# Interface mutations in a minibinder against a Caballeronia DUF1488 protein

The target was a DUF1488 domain-containing protein from Caballeronia, possibly a single domain of it.

Target sequence: MNATNSVEPTIVGGGLAVAFELVAAGRVVKCTVSRESLQHYFWLQPDADDARVLKIFNDGRQRIVAVAERKARRLAATSIHLEAVDFQR

Starting minibinder, 89 residues: SKDARRFTRRANQLMNLMASLIENGEVNEKTVEKVIRKAARLKKLYEKVMREEKDEAIKEAVEELVEEVLKAYFDFIDVFREIEAAAAQ

The site combined the target's aromatic Phe42 and Trp43, a helical stretch bearing Arg52, Lys55, Ile56, Asp59 and Arg63, and the terminal Arg89. The binder faced it mainly with helices 2 and 3.

Each candidate was made from, and compared with, the best design so far, called the template. All mutations were in the binder, and target residues are marked as such. Structures and binding outcomes alike were in silico predictions, not measurements.

## 1. Lys43 to Val, Val69 to Met, Leu70 to Val

Lys43 on helix 2 and Val69 and Leu70 on helix 3 all rested against target Trp43. The candidate underperformed the starting design in silico. It could not be placed reliably on the target, perhaps because the surface around the tryptophan had been reshaped from both helices at once.

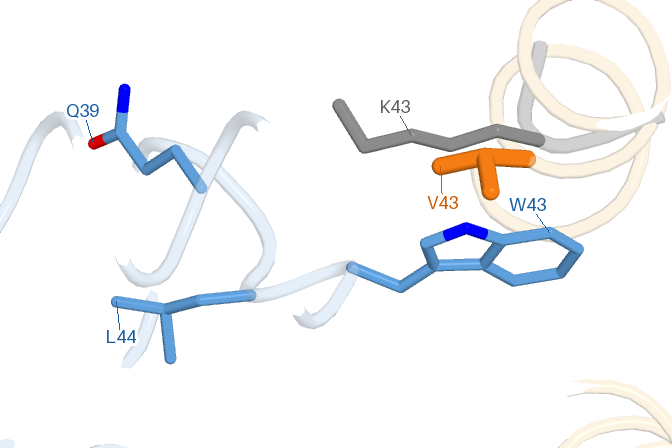
Lys43 to Val overlaid on the template's pose, with the old side chain gray, the new one orange, and target Gln39, Trp43 and Leu44 blue. In every panel, a dashed line is a polar contact in that particular model; the discussion ignores those that don't recur across predictions.

## 2. Lys43 to Tyr, Tyr46 to His, Leu70 to Tyr

Lys43 and Leu70 touched target Trp43, while Tyr46 on helix 2 lay against target Gln45. This combination also underperformed, and its docking was uncertain. The added tyrosines may have crowded the tryptophan, although no mutation was tested separately.

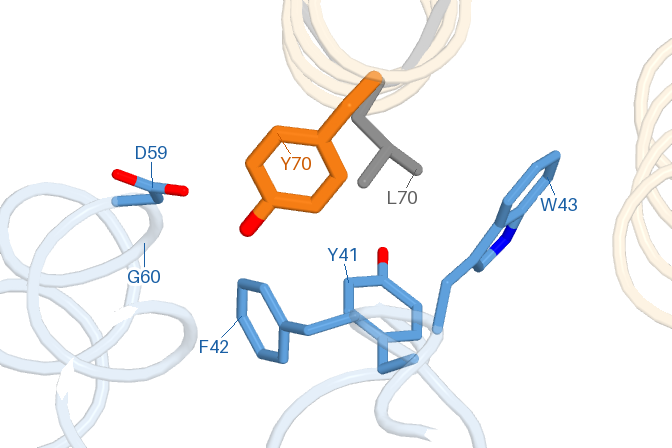
Leu70 to Tyr overlaid on the template's pose, near target Phe42, Trp43 and Asp59.

## 3. Lys43 to Ser, Tyr46 to Ser, Glu63 to Trp

Lys43 and Tyr46 contacted target Trp43 and Gln45, respectively, and Glu63 on helix 3 formed a salt bridge with target Arg52. In silico, the template outperformed this candidate. No dependable complex emerged, possibly because the short serines removed too much packing surface.

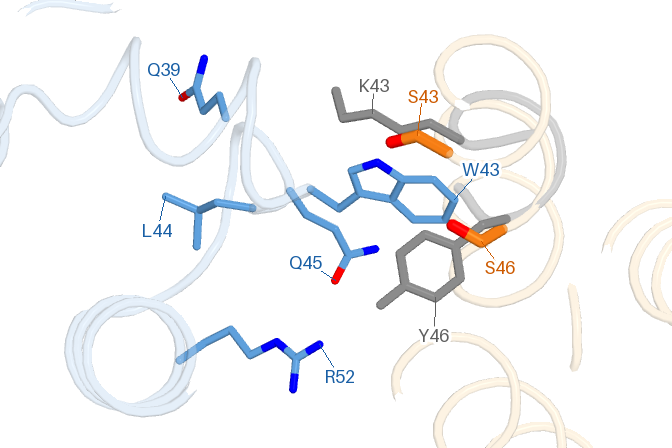
Lys43 to Ser and Tyr46 to Ser overlaid on the template's pose, near target Trp43, Gln45 and Arg52.

## 4. Glu63 to Phe

Glu63, the partner of target Arg52, was mutated alone. The candidate performed on a par with the template and was not kept. Phe63 lay across target Arg52, Lys55 and Ile56, while binder Glu60 took over the salt bridge, which probably offset the loss of the original pairing.

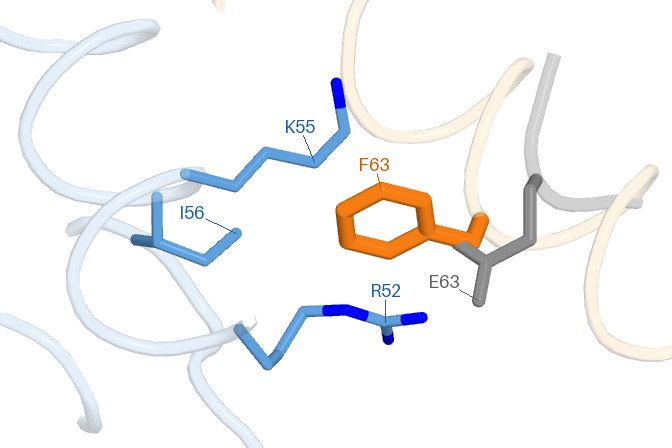
Glu63 to Phe beside target Arg52, Lys55 and Ile56.

## 5. Val66 to Arg

Val66 on helix 3 made a nonpolar contact with target Trp43. Its replacement outperformed the template in silico by a wide margin and was carried forward. Arg66 retained that contact, hydrogen-bonded to the backbone of target Phe42 and formed a salt bridge with target Asp59. Arginine likely suited the position because its aliphatic stem could cover the ring while its charged tip reached polar partners.

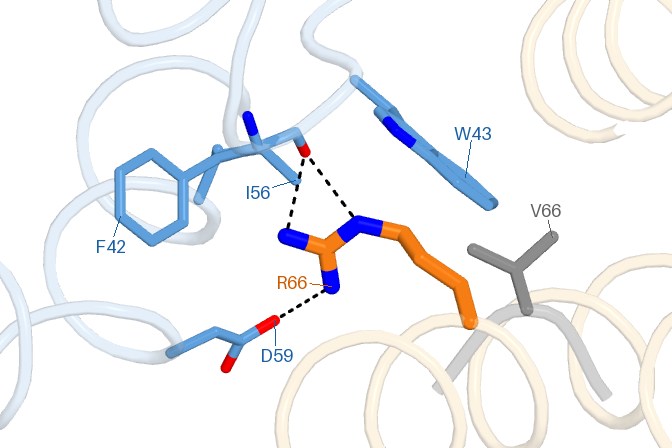
Val66 to Arg among target Phe42, Trp43, Ile56 and Asp59.

## 6. Glu63 to Gln, Glu67 to Arg, Arg81 to Phe

Along helix 3 of the new template, Glu63 paired with target Arg52 and Lys55, and both glutamates lay near target Asp59. Arg81 touched target Arg70 and hydrogen-bonded to the backbone of target Arg89. The candidate underperformed severely.

Gln63 hydrogen-bonded to target Arg52, Arg67 paired with target Asp59, and Phe81 leaned on target Arg89. Binder Tyr46 lost a hydrogen bond to target Arg52, and binder Ile77 parted from target Arg89. The new salt bridge apparently could not make up for the losses.

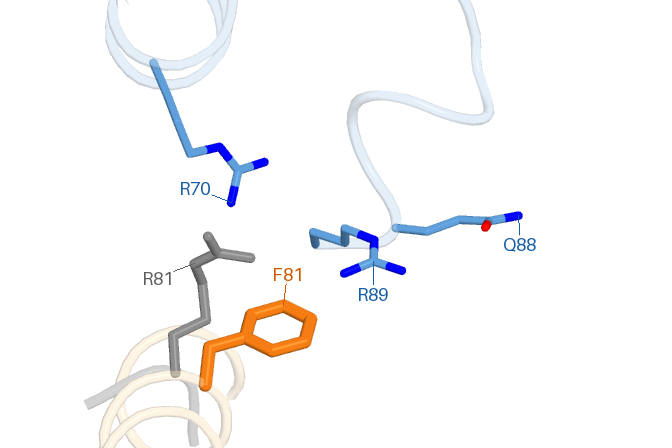
Arg81 to Phe beside target Arg70, Gln88 and Arg89.

## 7. Tyr46 to Asn

In the template, Tyr46 lay against target Trp43 and hydrogen-bonded to target Arg52. With asparagine there, the design underperformed in silico. Asn46 still touched the tryptophan but lacked the hydrogen bond, and its small amide probably offered poorer packing than a ring.

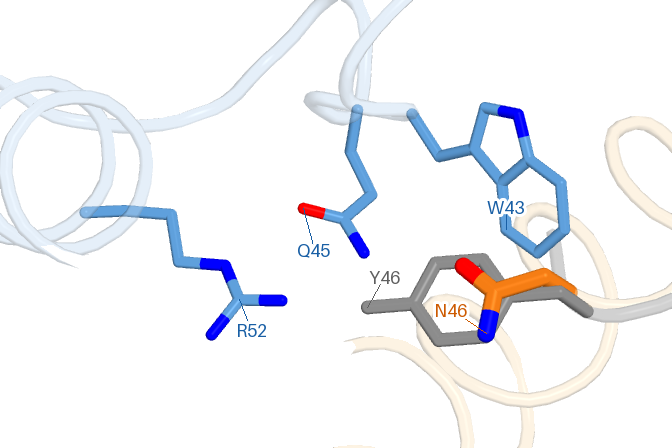
Tyr46 to Asn near target Trp43, Gln45 and Arg52.

## 8. Phe7 to Tyr

Phe7 reached from helix 1 to target Trp43. Adding a hydroxyl left predicted performance essentially unchanged, so the template stood. Tyr7 only grazed the tryptophan, suggesting that close contact from this position mattered little.

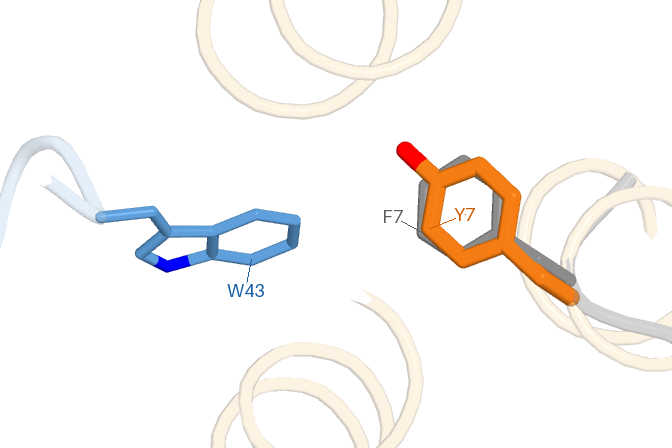
Phe7 to Tyr beside target Trp43.

## 9. Ile36 to Glu

Ile36 on helix 2 had no persistent contact with the target. The glutamate candidate greatly outperformed the template in silico and replaced it. Glu36 lay along target Arg89 and formed a salt bridge with it, while the hydrogen bond from binder Arg81 moved to the backbone of target Gln88. The gain plausibly came from giving the terminal arginine another acidic partner alongside binder Glu29.

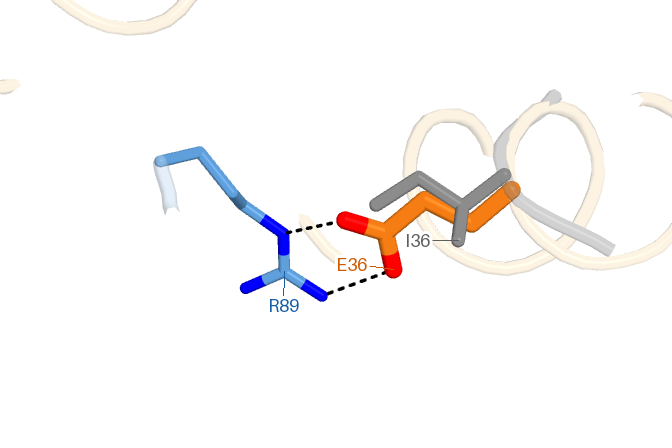
Ile36 to Glu beside target Arg89.

## 10. Lys43 to Leu, Val69 to Gln, Phe80 to Gly

Lys43 touched target His40 and Trp43, Val69 met the same tryptophan, and Phe80 on helix 3 contacted target Arg89. The result heavily underperformed the template and gave no trustworthy binding geometry. A polar group beside the tryptophan and a helix-weakening glycine could each have contributed.

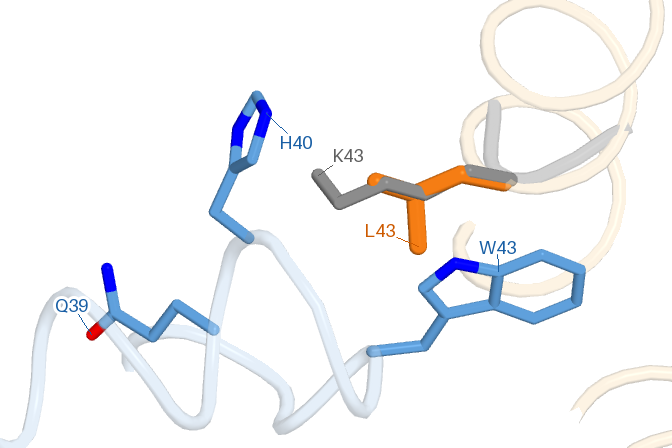
Lys43 to Leu overlaid on the template's pose, near target Gln39, His40 and Trp43.

## 11. Lys43 to Val, Tyr46 to Leu, Arg66 to Val

These residues all bordered target Trp43, with Tyr46 also bonded to target Arg52 and Arg66 to target Phe42 and Asp59. The candidate underperformed in silico. It docked differently, with Val43 and Val66 against target Leu16 and Leu46 making no lasting contact. The lost interactions may have been needed to orient the binder.

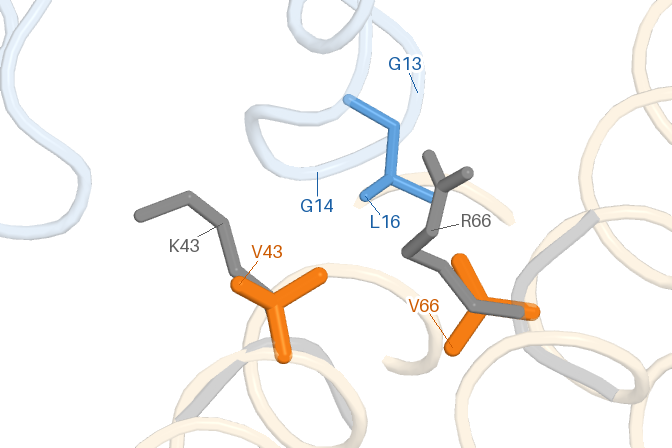
Arg66 to Val and Lys43 to Val near target Gly13, Gly14 and Leu16, with the template overlaid on the new pose.

## 12. Ala39 to Leu, Glu63 to Phe, Glu67 to Ala

Ala39 on helix 2 scarcely reached target Trp43. Glu63 paired with target Arg52, and Glu67 paired with target Lys55 but sat against the like-charged target Asp59. Together the mutations outperformed the template in silico, and all were carried forward.

Leu39 met target Trp43, Phe63 covered target Arg52, Lys55 and Ile56, and Ala67 touched target Asp59. Binder Lys43, Met50 and Glu60 gained interactions with the target's His40 backbone, Gln45 and Arg52, respectively, while binder Tyr46 lost its hydrogen bond and Phe80 its contact. Fuller packing and reduced repulsion were plausible causes. Phe63 alone had been neutral earlier, and no single mutation could be credited.

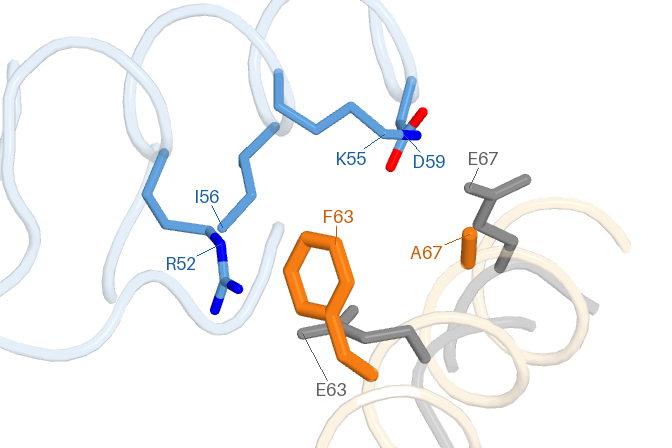
Glu63 to Phe and Glu67 to Ala facing target Arg52, Lys55, Ile56 and Asp59.

## 13. Ala67 to Lys

Ala67 sat against target Asp59. Lysine in its place underperformed by a large margin, leaving the binder without a well-defined position. Despite the nearby acid, a long cationic side chain may have been crowded or repelled by target Lys55 and binder Arg66. Candidate 6, with arginine here, was consistent with that reading.

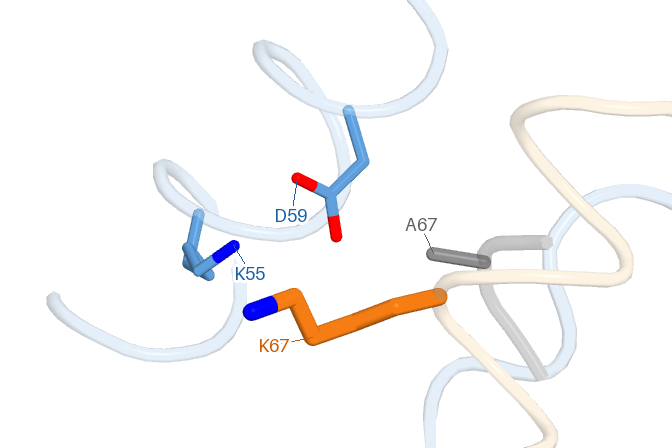
Ala67 to Lys overlaid on the template's pose, near target Lys55 and Asp59.

## 14. Glu33 to Tyr

Glu33 on helix 2 only brushed target Arg89. In silico the candidate roughly matched the template, which was retained. Tyr33 found no stable partner, as would be expected for a peripheral position.

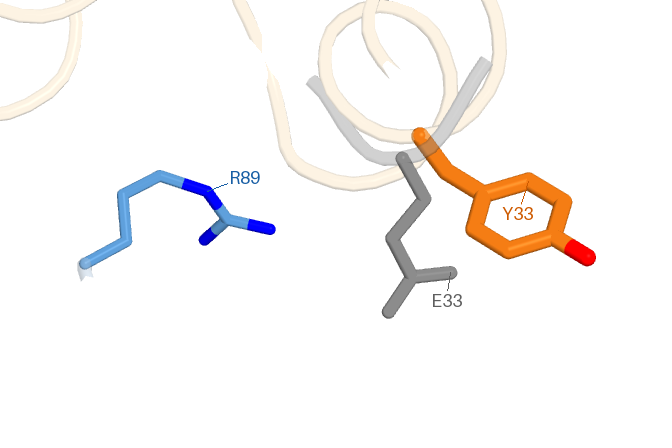
Glu33 to Tyr near target Arg89.

## 15. Tyr46 to Phe, Phe63 to His, Arg81 to Glu

Tyr46 contacted target Trp43, Phe63 spanned target Arg52, Lys55 and Ile56, and Arg81 lay near the like charges of target Arg63 and Arg70. Performance stayed about level, and the mutations were not adopted.

Both new rings preserved the packing, His63 hydrogen-bonded to target Arg52, and Glu81 formed a salt bridge with target Arg63. Binder Ile77, however, lost contact with target Arg89. Gains and losses may have cancelled, and the Tyr46 hydroxyl appeared dispensable in this setting.

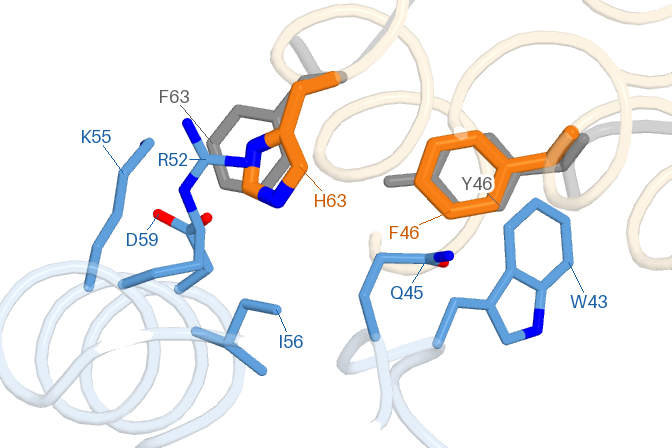
Phe63 to His and Tyr46 to Phe near target Trp43, Arg52, Lys55 and Ile56.

## 16. Val32 to Ala, Glu60 to Arg, Phe74 to Met

Val32 on helix 2 touched target Arg89. On helix 3, Glu60 paired with target Arg52, and Phe74 rested on target Phe42 and Arg63. The template outperformed this candidate in silico. Ala32 kept its contact, Arg60 had no steady partner, and Met74 met target Gln62 and Arg63 but left the phenylalanine. Losing either the salt bridge or the aromatic contact could have been responsible.

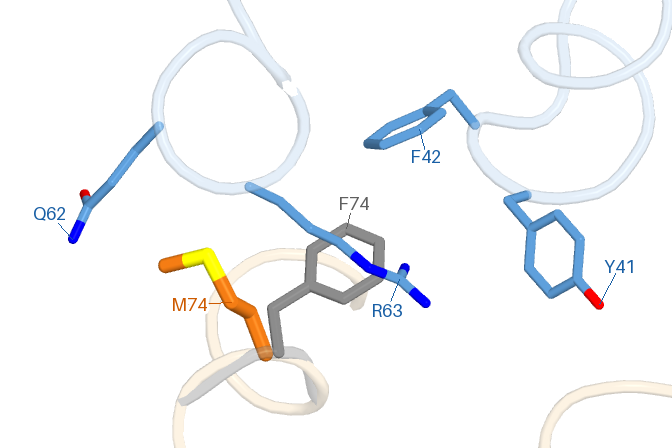
Phe74 to Met among target Tyr41, Phe42, Gln62 and Arg63.

## 17. Phe7 to Ile, Glu36 to Val, Tyr46 to Met

Phe7 and Tyr46 adjoined target Trp43, and Glu36 paired with target Arg89. The candidate greatly underperformed in silico. Met46 still reached the tryptophan, but Ile7 and Val36 were disengaged, and binder Leu42 and Ala67 also lost contacts. Given candidate 9, the missing Glu36 salt bridge was a likely contributor.

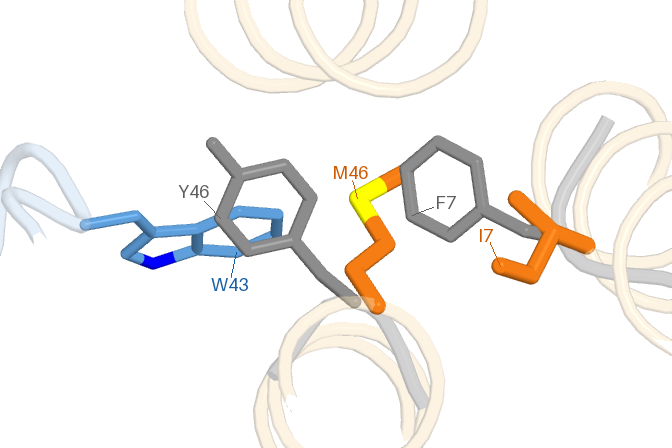
Tyr46 to Met and Phe7 to Ile around target Trp43.

## The final design and what the predictions favored

Candidate 12 was the best overall and far outperformed the starting design in silico. It carried Ile36 to Glu, Ala39 to Leu, Glu63 to Phe, Val66 to Arg and Glu67 to Ala, and its interface was modelled with confidence.

Final sequence: SKDARRFTRRANQLMNLMASLIENGEVNEKTVEKVERKLARLKKLYEKVMREEKDEAIKEAVFELRAEVLKAYFDFIDVFREIEAAAAQ

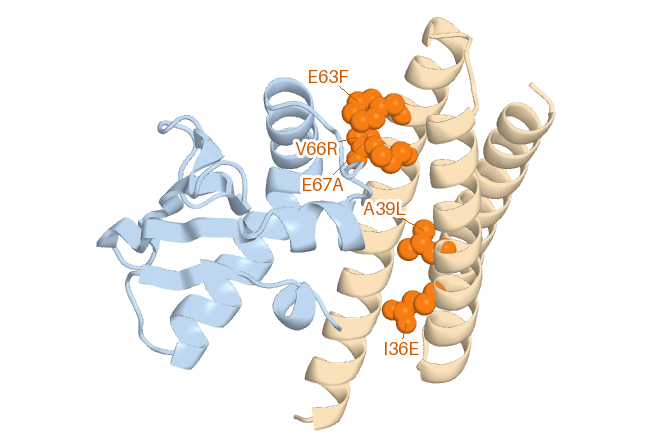
The final complex, with the target pale blue, the binder pale orange and side chains that differ from the start as orange spheres.

The predictions favored a binder that enclosed target Trp43 with nonpolar surface from Leu39, Leu42, Leu70, the long Lys43 and a tyrosine or phenylalanine at position 46, with Phe74 covering target Phe42. The clearest individual gains came from charged residues: arginine at binder position 66, linking the aromatic patch to target Asp59, and glutamate at position 36, facing target Arg89. Acids at binder positions 29, 60 and 78 complemented target Arg89, Arg52 and Arg63, respectively. The best design kept position 67 small and neutral, while positions 7, 33 and 63 tolerated some variation.

The predictions disfavored a long cationic residue at binder position 67 and a small polar one at 46. They also disfavored combinations that removed the acid at 36 or 60, or that replaced Lys43 together with its neighbors around target Trp43.